The starting design is a 118-residue nanobody that sits against a mostly helical face of its target, a NifU family protein from Actinomycetes, using all three CDR loops and part of its framework. Structures and outcomes here are computed, not measured: each change in binding is a model's judgement of a predicted interface.

Target sequence: MSEHEAEINEVVGAMNELVARDGGKVSVLGYEEAAARLQLDYDTGRNAECETCLITPDTLRDFVKEGLRSRGVAVADVVVHPS

Starting nanobody: EVQLQASGGGLVQPGGSLRLSCAASGIEEIFDFMSWYRQAPGKQREVVATISSGGTIYYQDSVEGRFTISRDMAKNTVYLQMNSLKPEDTAVYFCNAILFAEGLETYWGQGTQVTVSS

Predicted complex (target, then binder):
Amino acid sequence: MSEHEAEINEVVGAMNELVARDGGKVSVLGYEEAAARLQLDYDTGRNAECETCLITPDTLRDFVKEGLRSRGVAVADVVVHPS
Amino acid sequence: EVQLQASGGGLVQPGGSLRLSCAASGIEEIFDFMSWYRQAPGKQREVVATISSGGTIYYQDSVEGRFTISRDMAKNTVYLQMNSLKPEDTAVYFCNAILFAEGLETYWGQGTQVTVSS
């Protein structure tokens, strides 16, 4: 099991609550322990009629860093890969 | 029992203003995220604005510059100041809150109707 797996899963779960109604989905690609870097996939669900209805990848990164900090986990970086 | 109560909706003319409030009861913890969503007739519910306990704020592009989300941490209440309202802002507005406790806890309020019409 990777370091901080429980906290990461909780924060990603919260992000999925925020994006799911707009068709988005956030998944963990991995956590690089030496670099303290969290890699996420963000499937925006791309609704052609409402591209502005989803939280942006940059905002998602910031929310995840804040959520992890709230759980006592300080990561060096969160990389969000839009798909 | 934890409850979110949204209020402040109403009928307003284009260009008008409204202030929505969402007060939490039955809980003393500070929510990690609070959001306003809206759902227009025949459309899917969409996020309008989100504020974190750390003060990071997200706005949907269509409302940025016109709407302001804020919160009163002491009252566990989130607000949405809506200025320069347009007919396309007509919707039922819902508040949502997320708390990291022993696990993830998510709460929804009942909606408040906002109607922008001349």

Numbering is sequential along each chain and follows no antibody scheme. In CDR1, F33 rests on target M15 and F63. CDR2 gathers around the same F63 and hydrogen-bonds to target E66, while CDR3 lies along the target helix carrying A14 and L18. The framework meets target R21, T52 and C53. Each design is made from, and compared with, the best so far, called the incumbent.

## Design 1: S35I and G54S

Binder S35, in CDR1, grazes target L18, and G54, in CDR2, grazes target E66. How do S35I and G54S affect recognition of the target?

Predicted recognition suffers. The model finds no reliable pose, so contacts cannot tell us which substitution is responsible.

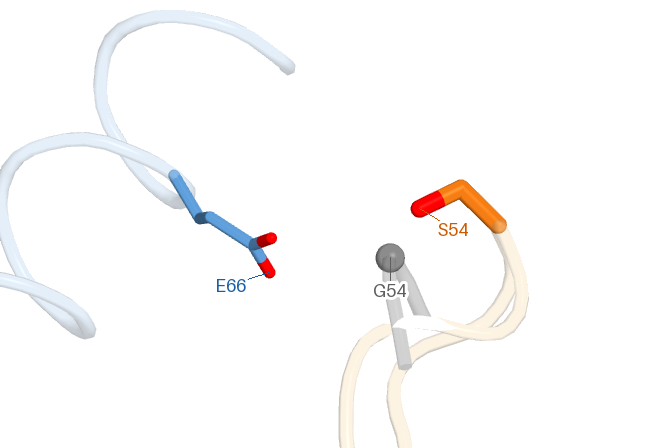
G54S beside target E66, with the old side chain gray, the new one orange and target residues blue. Throughout, dashed lines are the polar contacts of just the one model drawn; a bond that most other predictions lack is treated as absent in the text.

## Design 2: Y58H and F100L

In CDR2, Y58 lies against target L54, I55, T59 and F63 and hydrogen-bonds to the L54 backbone. In CDR3, F100 covers target E10, V11, A14 and R71. Should Y58H with F100L be considered a downgrade?

No, it is a large predicted upgrade and becomes the incumbent. H58 keeps target I55 and F63. L100 trades target A14 for G67 and adds a backbone hydrogen bond to R71, while binder T50 reaches target L18. Smaller side chains may let the surfaces settle closer, though neither substitution can take the credit alone.

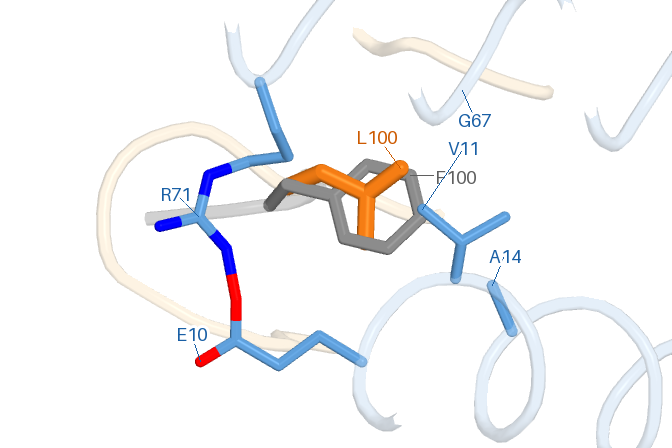
F100L among target E10, V11, A14, G67 and R71.

## Design 3: T106E

Binder T106, in CDR3, leans on target E17. With T106E, would you expect a stronger or weaker binder?

Weaker, the model predicts. E106 forms a salt bridge with target R21, but binder T50 loses target L18, and binder L100 loses target E10 and V11. The lost packing may outweigh the charge pair.

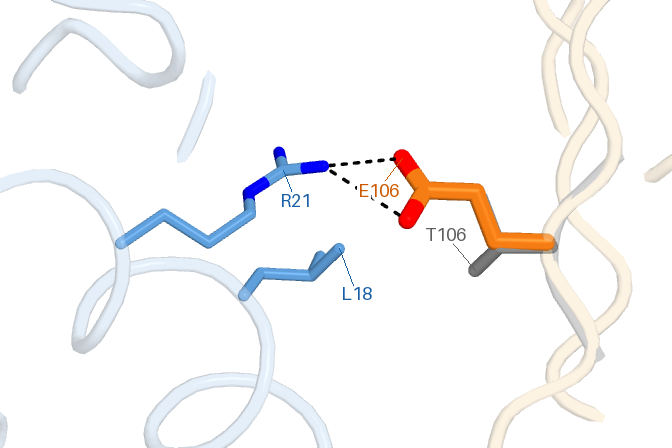
T106E near target L18 and R21, with the old binder laid onto the new pose.

## Design 4: L100D

Binder L100 nestles among target E10, V11, G67 and R71. Is L100D predicted to bind more strongly?

No, it is predicted to bind far more weakly, with no dependable pose. Aspartate probably pays heavily for burying a charge where leucine offers a nonpolar surface.

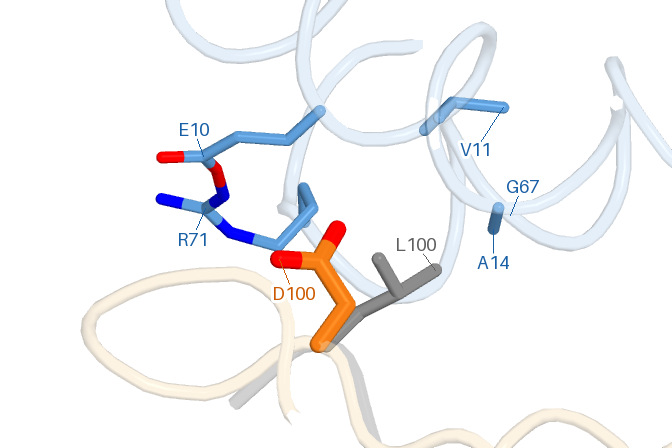
L100D laid onto the earlier pose, with target E10, V11, A14, G67 and R71.

## Design 5: F33L, G54T, T56V and G103R

Binder F33 touches target M15 and F63. Binder T56 also touches F63 and, like the G54 backbone, hydrogen-bonds to target E66. In CDR3, G103 skims target E10 and R71. What do F33L, G54T, T56V and G103R do to recognition?

Modelled recognition suffers badly, and no convincing complex emerges. Losing an aromatic ring, a hydroxyl or the freedom of either glycine could each contribute.

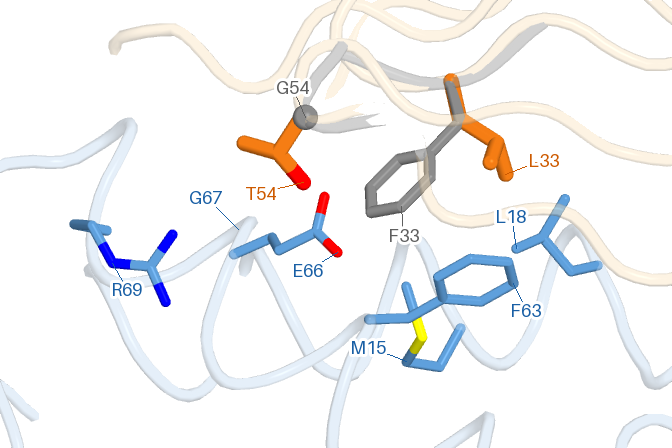
F33L and G54T laid onto the earlier pose, with target M15, L18, F63, E66, G67 and R69.

## Design 6: S35H

Binder S35 only just reaches target L18. Is S35H a step down from the incumbent?

Yes, a steep predicted drop, and the model cannot place the binder with confidence. A bulky, polar ring may not fit beside the target's leucine.

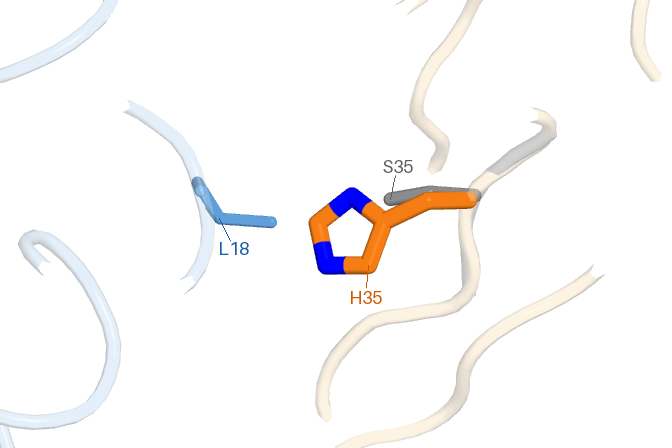
S35H laid onto the earlier pose, beside target L18.

## Design 7: G103T

Binder G103 makes only glancing contact with target E10 and R71. Would you call G103T a stronger or weaker binder?

Much weaker, by prediction. T103 finds no lasting contact. Binder Q60 gains target T52, but binder T50 and T106 lose target L18 and E17, respectively. Glycine may permit a CDR3 turn that branched threonine resists.

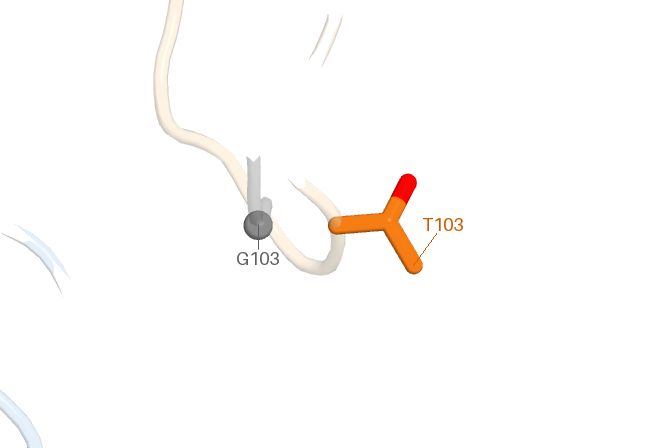
G103T, with the old binder laid onto the new pose and no target residue close enough to draw.

## Design 8: S35I

Binder S35 still sits at the edge of target L18. Is S35I alone predicted to bind more strongly?

Yes, modelled binding is stronger, and this becomes the incumbent. The pose shifts, leaving I35 brushing target F63. Binder Q44 gains target C50 and C53, and binder E46 hydrogen-bonds to target T52. Meanwhile, binder T50 leaves target L18, and binder S52 and T56 leave target F63.

The benefit probably comes from this reseating, since I35 itself touches so little. The result also casts suspicion on G54S in design 1, although the background there differs.

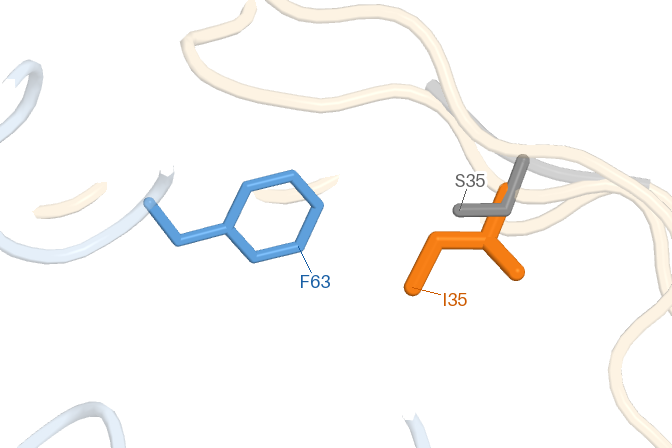
S35I near target F63, with the old binder laid onto the new pose.

## Design 9: T56I and L104V

In the shifted pose, binder T56 rests on target D62 and hydrogen-bonds to E66, while L104, in CDR3, spans target A14, E17 and L18. How does recognition respond to T56I and L104V?

It falls sharply in the prediction. I56 touches target D62 and E66 without the hydrogen bond, and V104 meets target E10 and A14. Binder I35 gains target L18, but binder L100 loses target M15. Both the missing hydroxyl and valine's shorter reach are plausible causes.

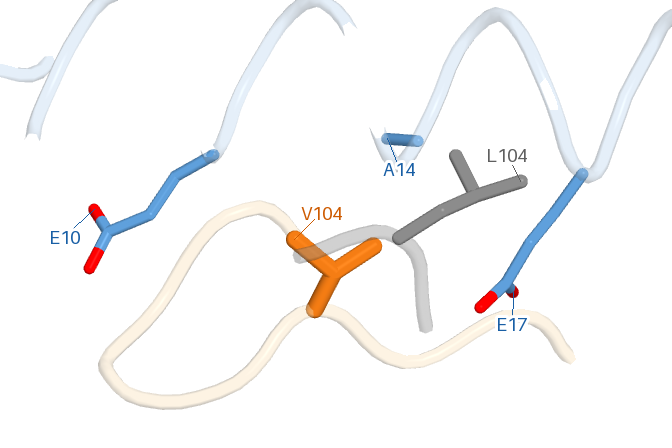
L104V near target E10, A14 and E17, with the old binder laid onto the new pose.

## Design 10: I98M and L104N

In CDR3, I98 presses on target L18, and L104 on target A14, E17 and L18. Do I98M and L104N amount to a downgrade?

Yes, a predicted downgrade. M98 covers target A14 and L18, N104 keeps A14 and hydrogen-bonds to the target's E10 backbone, and binder I35 gains L18. However, binder Y37 and A101 lose their hydrogen bonds to target R21 and R71, and binder L100 leaves target M15. Polar asparagine may suit this patch poorly, though its effect is not isolated.

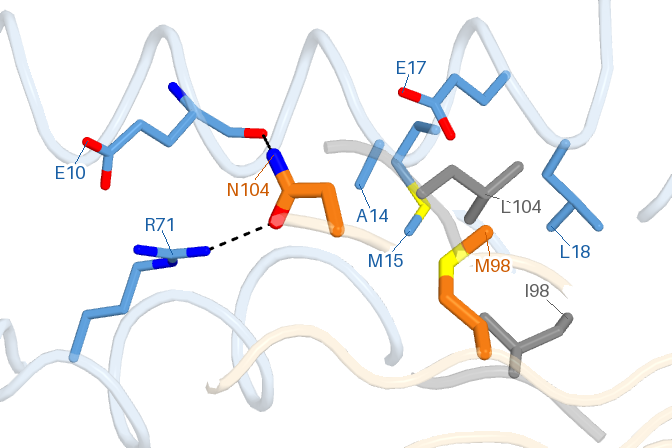
L104N and I98M with target E10, A14, M15, E17, L18 and R71.

## Design 11: L100I and T106A

Binder L100 rests on target M15, and binder T106 grazes target R21. Would L100I with T106A make the binder stronger or weaker?

Weaker, as modelled. I100 moves to target E10, V11 and A14, and A106 has no stable partner. Binder I35 gains target L18 as binder L104 loses it, and A101's backbone bond to target R71 disappears. Branching nearer the backbone at position 100 may displace the loop, though T106A could contribute.

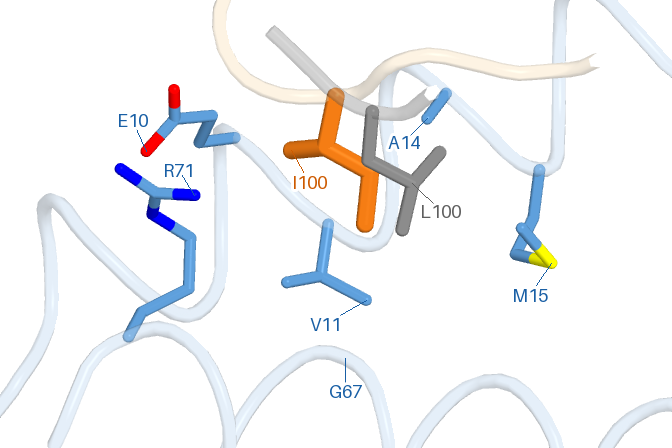
L100I among target E10, V11, A14, M15, G67 and R71.

## Design 12: L104I

Binder L104 lies across target A14, E17 and L18. Does the model favor L104I?

No, it predicts weaker binding. I104 slides to target E10, G13 and A14, while binder I35 and T50 gain target L18 and T59. Like valine and asparagine, isoleucine gives up target E17 and L18, suggesting that leucine's shape matters as well as its nonpolar character.

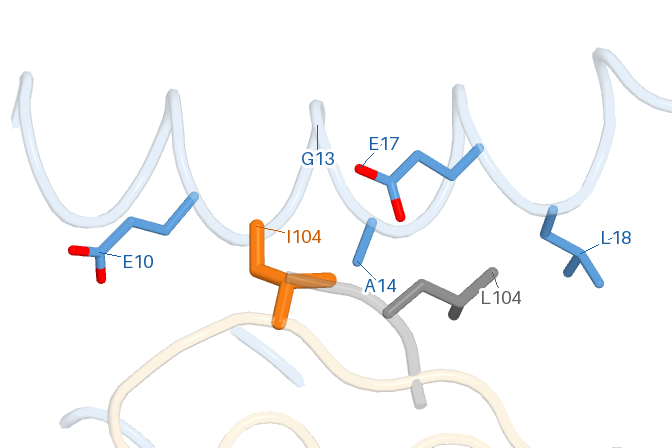
L104I with target E10, G13, A14, E17 and L18.

## Design 13: T50R, L100N, E102K and T106V

Binder T50 and L100 sit on target F63 and M15, respectively, while binder E102 and T106 skim target R71 and R21. What happens to recognition with T50R, L100N, E102K and T106V?

Predicted recognition is far poorer, with no trustworthy pose. Putting charged or polar groups against those nonpolar target residues is a likely cause, but the substitutions cannot be separated.

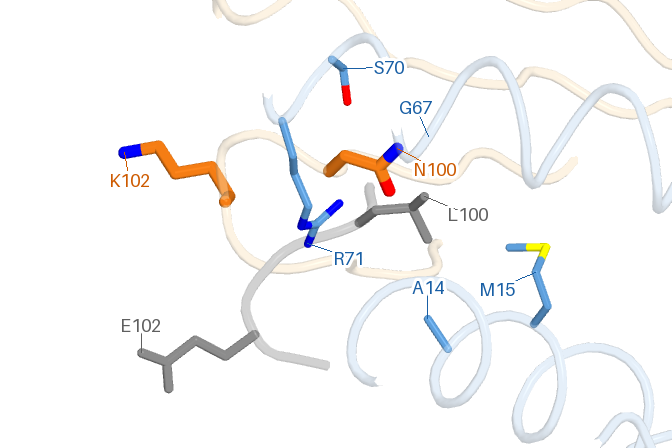
L100N and E102K laid onto the earlier pose, with target A14, M15, G67, S70 and R71.

## Design 14: I30P

Binder I30, in CDR1, has no consistent contact with the target. Should I30P count as a downgrade?

No, it is essentially a lateral move in the prediction, and the incumbent stays. P30 also lacks a steady contact, which may explain why even rigid proline is tolerated.

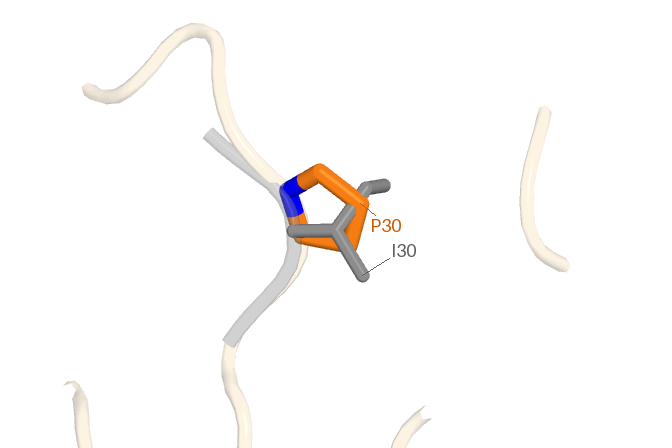
I30P, with no target residue close enough to draw.

## Design 15: T50Y, S52E, G54I and L104V

Binder T50 touches target F63, binder S52 and the G54 backbone hydrogen-bond to target E66, and L104 covers target A14, E17 and L18. Would T50Y, S52E, G54I and L104V strengthen or weaken binding?

They greatly weaken predicted binding, leaving the pose uncertain. E52 may repel target E66, the larger residues may crowd CDR2, and L104V has already appeared in a losing design.

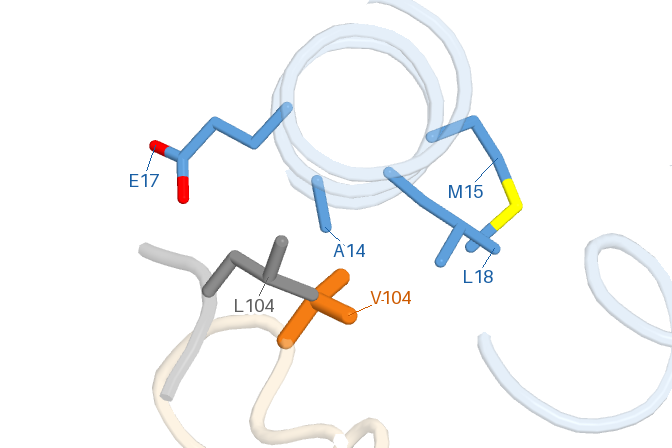
L104V with target A14, M15, E17 and L18.

## Design 16: S53I, A101K, E102D and T106E

Binder S53, E102 and T106 lightly touch target E66, R71 and R21, respectively, and A101 makes a backbone hydrogen bond to target R71. Are S53I, A101K, E102D and T106E predicted to tighten binding?

Yes, computed binding is stronger, and this becomes the incumbent. I53 brushes target E66 and S70, K101 keeps the backbone bond, and D102 still grazes target R71. E106 forms a salt bridge with target R21, now without the packing losses of design 3. The shifted pose may accommodate that pair better, but the other substitutions could also supply the gain.

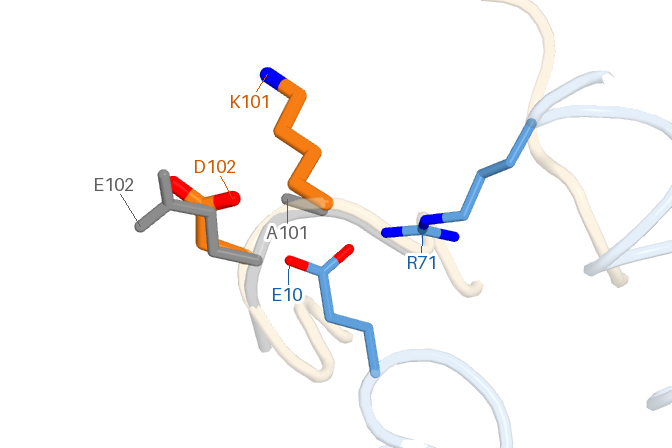
A101K and E102D near target E10 and R71.

## What the predictions favor

Design 16 is the overall best, with far better predicted binding than the start and a confidently modelled interface. It carries S35I, S53I, Y58H, L100 in place of F100, A101K, E102D and T106E.

Final nanobody: EVQLQASGGGLVQPGGSLRLSCAASGIEEIFDFMIWYRQAPGKQREVVATISIGGTIHYQDSVEGRFTISRDMAKNTVYLQMNSLKPEDTAVYFCNAILLKDGLEEYWGQGTQVTVSS

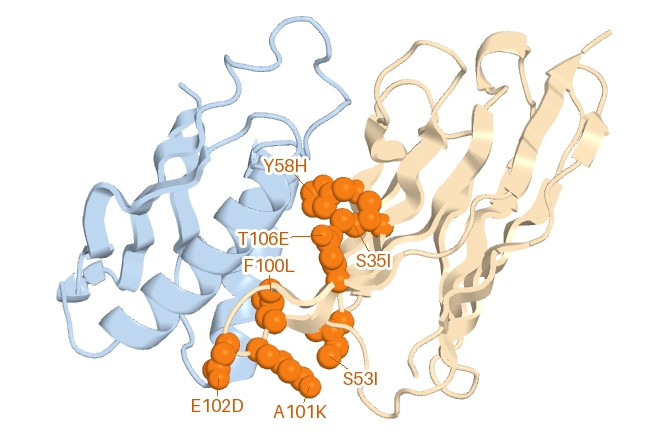
The whole final complex, with the target pale blue, the binder pale orange and side chains that differ from the start as orange spheres.

The predictions favor a closely fitted nonpolar center: binder F33 on target M15 and F63, T50 on target F63, I98 on target L18, L100 on target M15, and L104 across target A14, E17 and L18. At binder position 35, isoleucine fares better than serine or histidine.

Around that center, they favor polar partners. Binder S52, G54 and T56 hydrogen-bond to target E66, and H58 to target D62. Binder Y37, N96, E106 and W108 surround target R21, while framework residues Q44, E46, V47 and Q60 hold the target loop from T52 to I55.

They argue against a charge at binder position 100, replacing either CDR3 leucine even with its isomer, and giving up G103. Every design that replaces G54 also loses, though always alongside other substitutions. A new salt bridge appears worthwhile only when the surrounding packing survives.